Researcher: What is the target, and where does the binder sit?

Modeller: It is a DUF86 domain-containing protein from Nitrobacteraceae. A 65-residue minibinder lays its first two helices against a mostly helical patch. Every structure and outcome here is computed, and none is measured.

Researcher: The target sequence is MPGRDRHCRTARSGRCRPHPDGSCAVAVSRRSVLDWLNDIIAWGERLEGHLAGVSYEGFLNDPKTQDAAAKCAEAIGVAANELAKLDPTLEARFPELQLGLAYRARNKLSHGYYMVEQQIVWTTVTISIPQTVAAARRAKYLF

The starting binder is DDRFTDDELEWVEFIAQIALQAYQNGKSAKSFINDIKDERLKKLFLERVKKISPELYEEIKKALN

Co-folded model of the target and the binder:
């Protein structure tokens, strides 16, 4: 019985996109709907981990947690935008995905959420993005 | 009328949708208007909220007085 190849090789085009769980997906020239949904889920689980046990007041006083949450939201928004481009009908079929809103959240959180918009940032990362992640989990089982 | 830029309109829509989600999840959204410093944008936010959730609009109006 021949053994499995034990190292990650054979990408023909050279983009490796790391996942939050430490795995390295070999870059492919064509990403599927499932690939982008998996990205949303993986970054969403990382976000949940960063926010575990964190109160609103704790969040306001912890720039490290704020930056980690923004990074996760940014990655999710990128994946949401790529999903919307790949299948423009997807959000109409699964409105709970909120792909447009997730992309807008990425755009707004990248450069201006600091001290003025903390309640909006908190709601985005604790309510809005988790709804998108839950919808991505459901949509994944329909593809 | 060029009173609002596309960025300002998008920002108000984003805040209104996030405020609605907070409200629908049993959280206070009354103070969201305090994150909006520009009085023109406050008015646009209130108009948008009134359209998407009259109940939230009334809660925010009470908090302004």
């Amino acid at each position: 019985m021949p053994g499995r190849d034990r190292h990650c090789r054979t990408a023909r085009s050279g983009r490796c996109r790391p996942h939050p769980d430490g795995s390295c997906a070999v870059a492919v020239s064509r990403r599927s709907v499932l690939d982008w949904l998996n990205d949303i889920i993986a970054w969403g689980e990382r976000l949940e981990g960063h926010l575990a046990g964190v109160s609103y007041e704790g969040f306001l006083n912890d720039p490290k947690t704020q930056d980690a949450a923004a990074k996760c939201a940014e990655a999710i928004g990128v994946a949401a935008n790529e999903l919307a481009k790949l299948d423009p009908t997807l959000e109409a079929r699964f409105p709970e995905l909120q792909l447009g809103l997730a992309y807008r959240a990425r755009n707004k959180l990248s450069h201006g959420y600091y001290m003025v918009e903390q309640q909006i940032v908190w709601t985005t990362v604790t309510i809005s993005i988790p709804q998108t992640v839950a919808a991505a989990r459901r949509a994944k089982y329909l593809f | 009328d060029d009173r609002f830029t596309d960025d300002e309109l998008e920002w108000v829509e984003f805040i209104a949708q996030i405020a609605l989600q907070a409200y629908q999840n049993g959280k206070s959204a009354k103070s969201f208007i305090n994150d909006i410093k520009d009085e023109r944008l406050k008015k646009l936010f209130l108009e948008r909220v009134k359209k998407i959730s009259p109940e939230l609009y009334e809660e925010i109006k009470k908090a302004l007085n």

How do they meet?

Modeller: On binder helix 1, F14 and I18 rest against target L101 and T124, while E10 pairs with target R104. From helix 2, F32 covers target Q119, I120 and T123. Throughout, residues numbered above 65 are the target's, and the others are the binder's.

Researcher: Take each mutant against the best design so far, the parent sequence. What do Q17F, N25M and F32Y do?

Modeller: Predicted affinity falls. Y32 keeps the ring's contacts and adds a hydrogen bond to T123, M25 still meets I127, and F17 only grazes the target. E10 switches its salt bridge from R104 to K108. No single cause stands out.

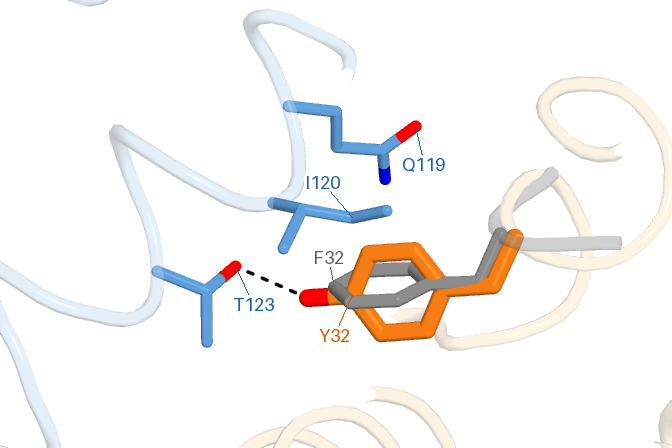
F32Y beside target Q119, I120 and T123, with the old side chain gray, the new orange and target residues blue. Each close-up shows one of several predicted models, with close polar atoms joined by dashes; the discussion ignores those that don't recur across predictions.

Researcher: What about Q21Y?

Modeller: It is predicted to be harmful. Glutamine here on helix 1 hydrogen-bonds to Q98 and S128. Tyrosine lies against both without bonding, suggesting that bulk is a poor replacement at this polar patch.

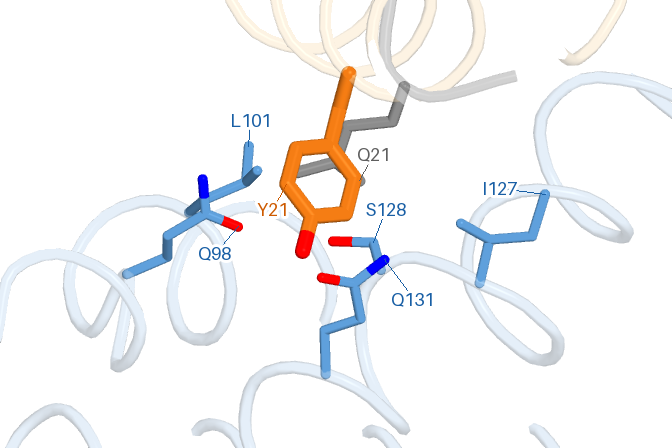
Q21Y with target Q98, S128 and Q131.

Researcher: And F14L, I18K and N25E?

Modeller: Predicted affinity falls sharply, and the binder cannot be placed reliably. Shrinking F14 and putting a charge at 18 plausibly spoils the hydrophobic contact around L101, though the substitutions cannot be separated.

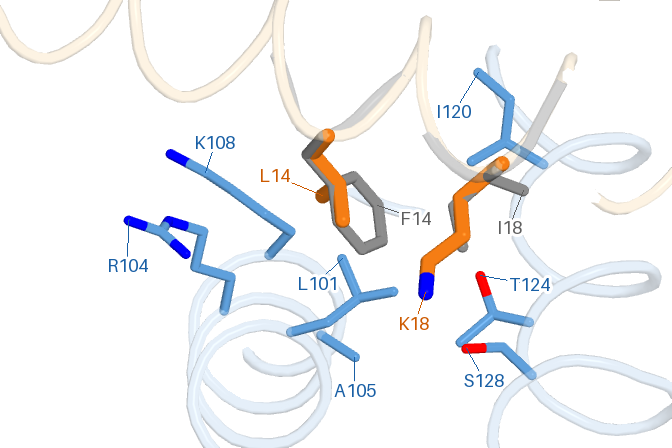
F14L and I18K laid onto the parent's pose, near target L101 and T124.

Researcher: How do F14N, N25S and F32I fare?

Modeller: They are predicted to be very harmful, leaving no dependable binding geometry. Both helices lose an aromatic ring that covered several target residues, which may remove too much buried surface.

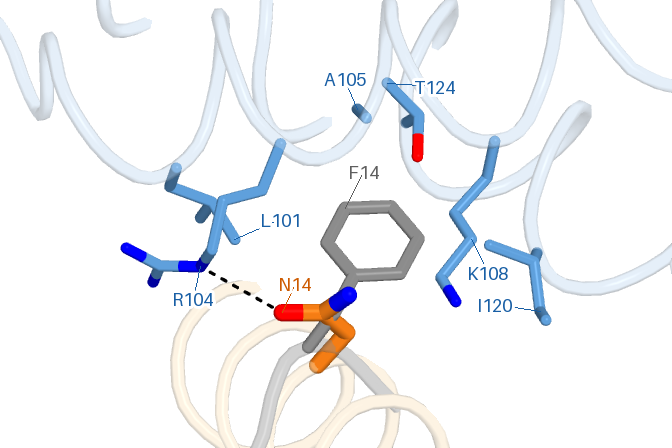
F14N with target L101, R104, A105 and K108.

Researcher: What does Q21K do?

Modeller: Predicted affinity rises, and this becomes the parent sequence. Lysine keeps the hydrogen bond to Q98 and trades S128 for Q131. A long, flexible donor seems to suit those two amides.

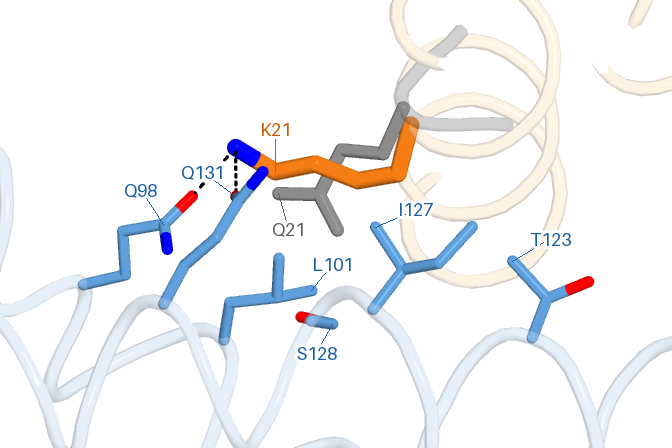
Q21K with target Q98, S128 and Q131.

Researcher: And S28D, N34Q and D35L?

Modeller: The set is predicted to be helpful and is carried forward. On helix 2, D35 sat near the similarly charged E117, whereas leucine nestles against E117, Q119 and I120. Relief of repulsion is a likely contributor, though not isolated. Loop residue D28 only brushes Q119, and position 34 makes no lasting contact.

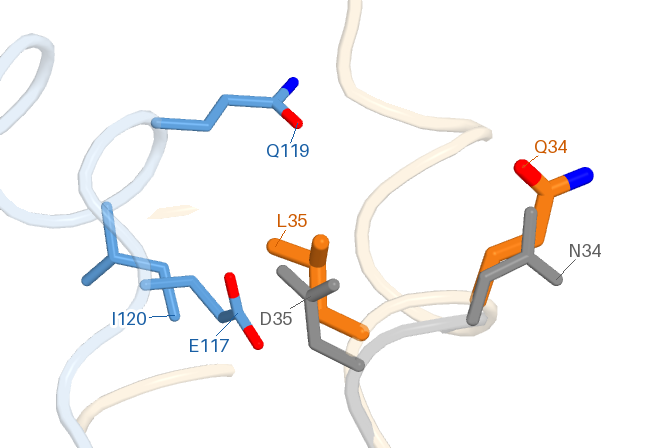
D35L and N34Q with target E117, Q119 and I120.

Researcher: What happens with L35N?

Modeller: It is predicted to be harmless, with no real gain, so leucine stays. Asparagine still touches E117 and I120 and hydrogen-bonds to Q119. Being uncharged may matter more here than being hydrophobic.

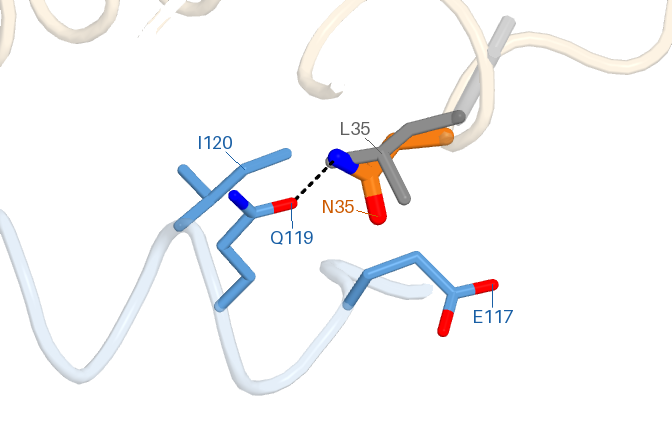
L35N with target E117, Q119 and I120.

Researcher: What about E10R, I18V and K21V?

Modeller: Predicted affinity falls steeply, with no trustworthy placement. Arginine would face R104 with a like charge, V18 has less reach, and V21 has no side-chain donor. Any of these could contribute.

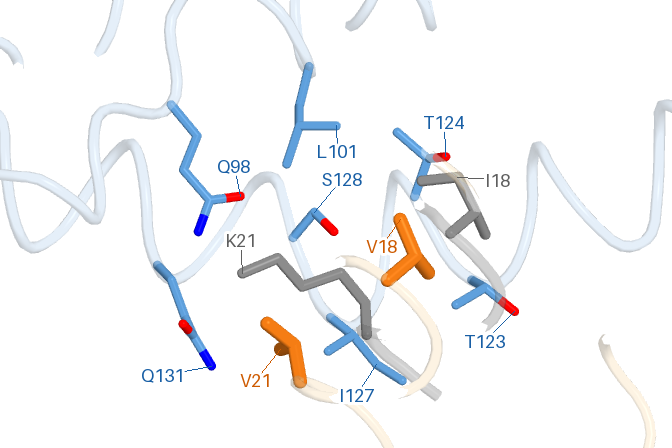
K21V and I18V with target Q98, L101, T123 and Q131.

Researcher: And W11D, E13Q and Q17E?

Modeller: Predicted affinity rises, and all three join the parent sequence. W11 lay against K108, Y114 and V116, while D11 forms a salt bridge with K108. E17 pairs with R104, Q13 mostly withdraws from it, and E10 adds a bridge to K108. This acidic stretch of helix 1 appears to complement the basic pair.

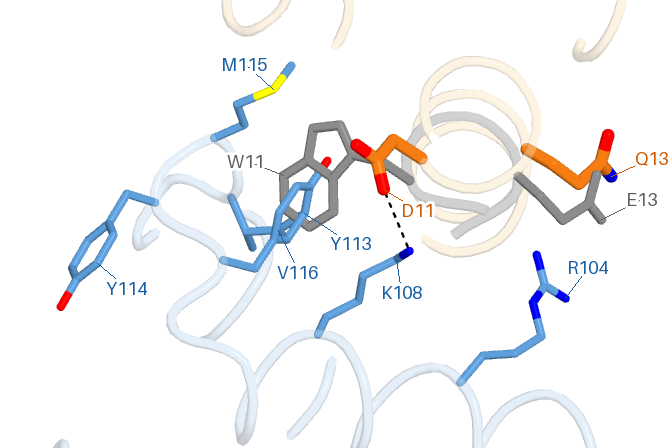
W11D and E13Q with target R104, K108 and Y114.

Researcher: How about E10K, N25L and S31H?

Modeller: That mutant is predicted to be very harmful. K10 gives up the salt bridges to R104 and K108, probably repelled, and H31 on helix 2 loses serine's hydrogen bond to Q119. L25 still touches I127.

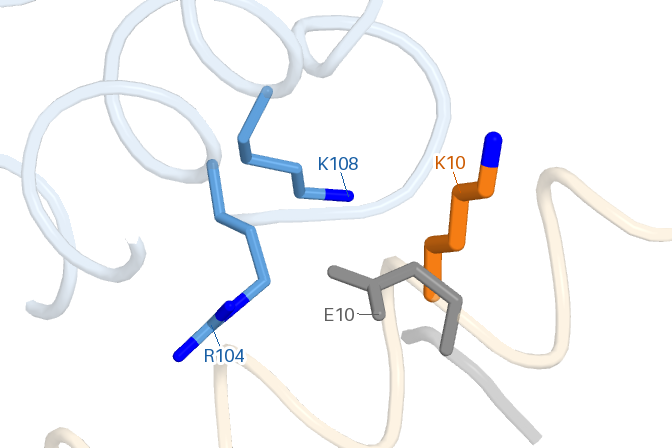
E10K with target R104 and K108.

Researcher: What do I15R, N25A and K42R do?

Modeller: They are predicted to be helpful, and all are kept. On helix 1, R15 retains isoleucine's contact with I120 and adds a salt bridge to E117, a plausible source of the gain. F14 and I18 now reach I120 too. A25 still meets I127, and R42 on helix 3 has no steady partner.

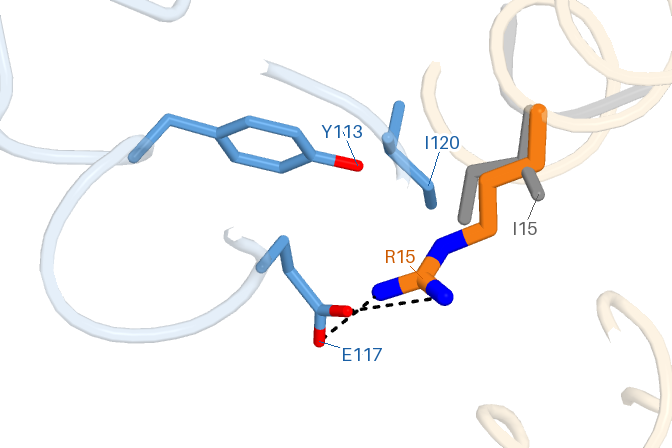
I15R with target Y113, E117 and I120.

Researcher: And R15Y, K21H and D28Q?

Modeller: Predicted affinity falls. Y15 replaces the E117 salt bridge with a hydrogen bond, and E10 loses both its bridges. H21 adds hydrogen bonds to S128 and Q131, apparently too little to compensate, while position 28 stays peripheral.

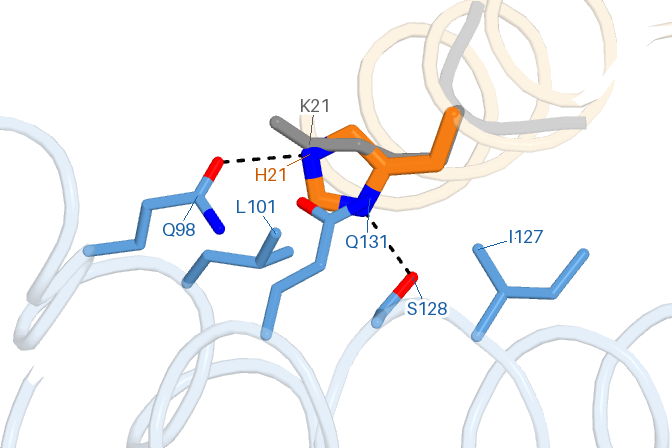
K21H with target Q98, S128 and Q131.

Researcher: What about E10D, R15I and K21I?

Modeller: There is a large fall in predicted affinity. The shorter D10 pairs with K108 but not R104, I15 loses E117, and I21 exchanges the Q98 hydrogen bond for contact around I127. Losing three polar links together probably explains it.

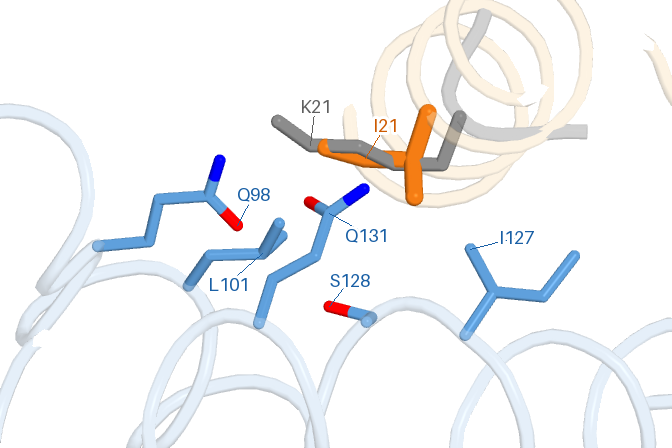
K21I with target Q98, I127, S128 and Q131.

Researcher: How do R15L, A22L and L35M fare?

Modeller: They are predicted to be very harmful. L15 keeps I120 but cannot pair with E117. The larger L22 on helix 1 reaches Q119 and T123, and M35 shifts from Q119 to E117. E10 loses K108 and I18 loses L101, so the helix may sit less well.

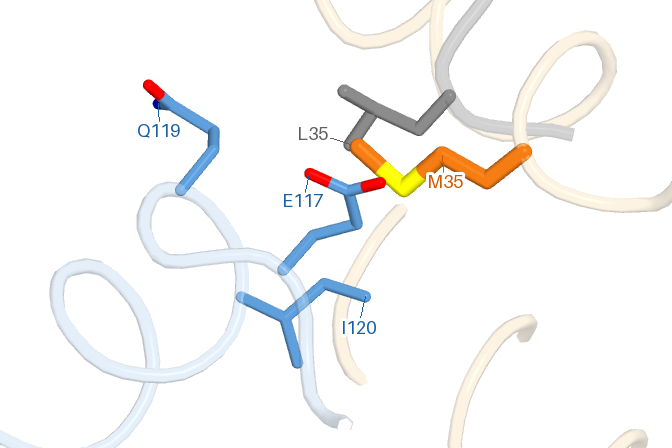
L35M with target E117, Q119 and I120.

Researcher: And K21P, F32Y and L35Y?

Modeller: Predicted affinity falls a long way. Proline loses the Q98 hydrogen bond and may distort helix 1. Y32 bonds to T123 but leaves Q119, and Y35 only skims the surface where leucine fitted against Q119 and I120.

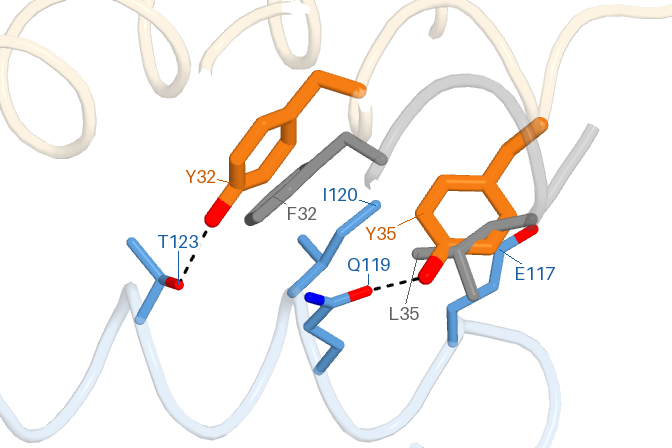
F32Y and L35Y with target Q119, I120 and T123.

Researcher: What does F32E do?

Modeller: This substitution is predicted to be harmful. Glutamate hydrogen-bonds to T123 but no longer covers Q119, I120 and T123 as the ring did. That suggests the site values nonpolar coverage over an extra bond.

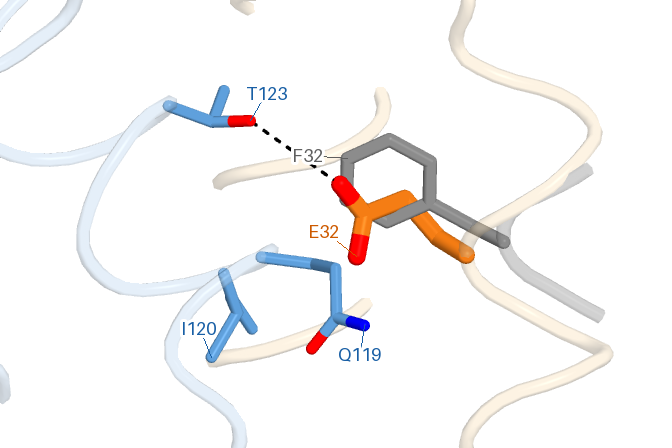
F32E with target Q119, I120 and T123.

Researcher: How about D11T, F14N and S31L?

Modeller: Predicted affinity falls sharply, and the binder's position becomes uncertain. The mutant removes the acid that engaged K108 and Y113, the central ring, and the hydroxyl that bonded to Q119, so the blame cannot be apportioned.

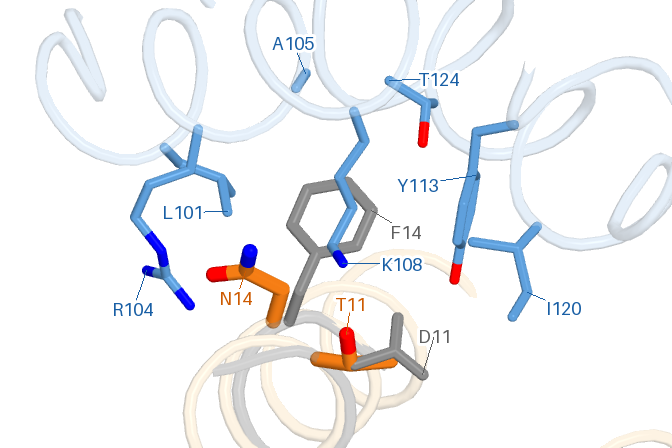
F14N and D11T laid onto the parent's pose, near target L101, K108 and Y113.

Researcher: And D11Q, F14Y and K21R?

Modeller: Together they are predicted to be harmful. Y14 keeps the ring's contacts and bonds to T124, and R21 trades its Q98 bond for others, including to Q131 and T132. However, Q11 reduces the K108 salt bridge to a hydrogen bond, I18 leaves I120, and A25 leaves I127. Those losses may outweigh the additions.

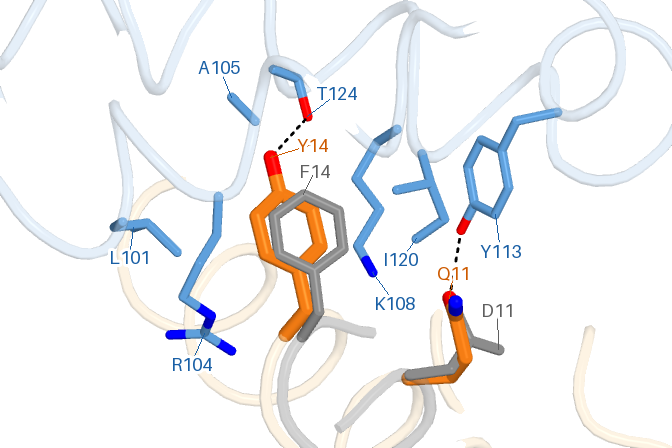
F14Y and D11Q with target K108, Y113 and T124.

Researcher: Which design is best overall?

Modeller: The one carrying W11D, E13Q, I15R, Q17E, Q21K, N25A, S28D, N34Q, D35L and K42R. Its predicted affinity is far above the starting binder's, and its interface is modelled with confidence.

Its sequence is DDRFTDDELEDVQFRAEIALKAYQAGKDAKSFIQLIKDERLRKLFLERVKKISPELYEEIKKALN

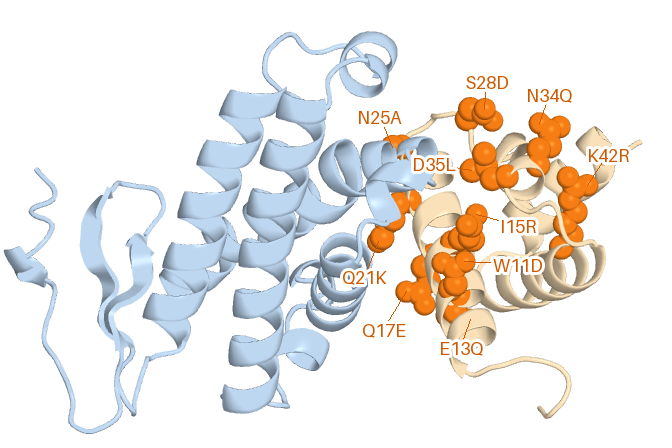
The whole final complex, with the target pale blue, the binder pale orange and side chains that differ from the start as orange spheres.

Researcher: What does this target want from a binder?

Modeller: The predictions favor a hydrophobic centre, with binder F14, I18 and F32 covering target L101, I120 and T123. Around it they favor matched charges: acids at 10, 11 and 17 facing target R104 and K108, and arginine at 15 facing target E117. Lysine at 21 and serine at 31 supply hydrogen bonds to target Q98 and Q119, and an uncharged leucine or asparagine suits 35.

They disfavor losing the rings at 14 and 32, putting charge in the centre, placing like charges face to face, and giving up salt bridges or the bonds at 21 for bulk. Only positions 21, 32 and 35 are changed alone, so the other preferences are inferred from combined substitutions.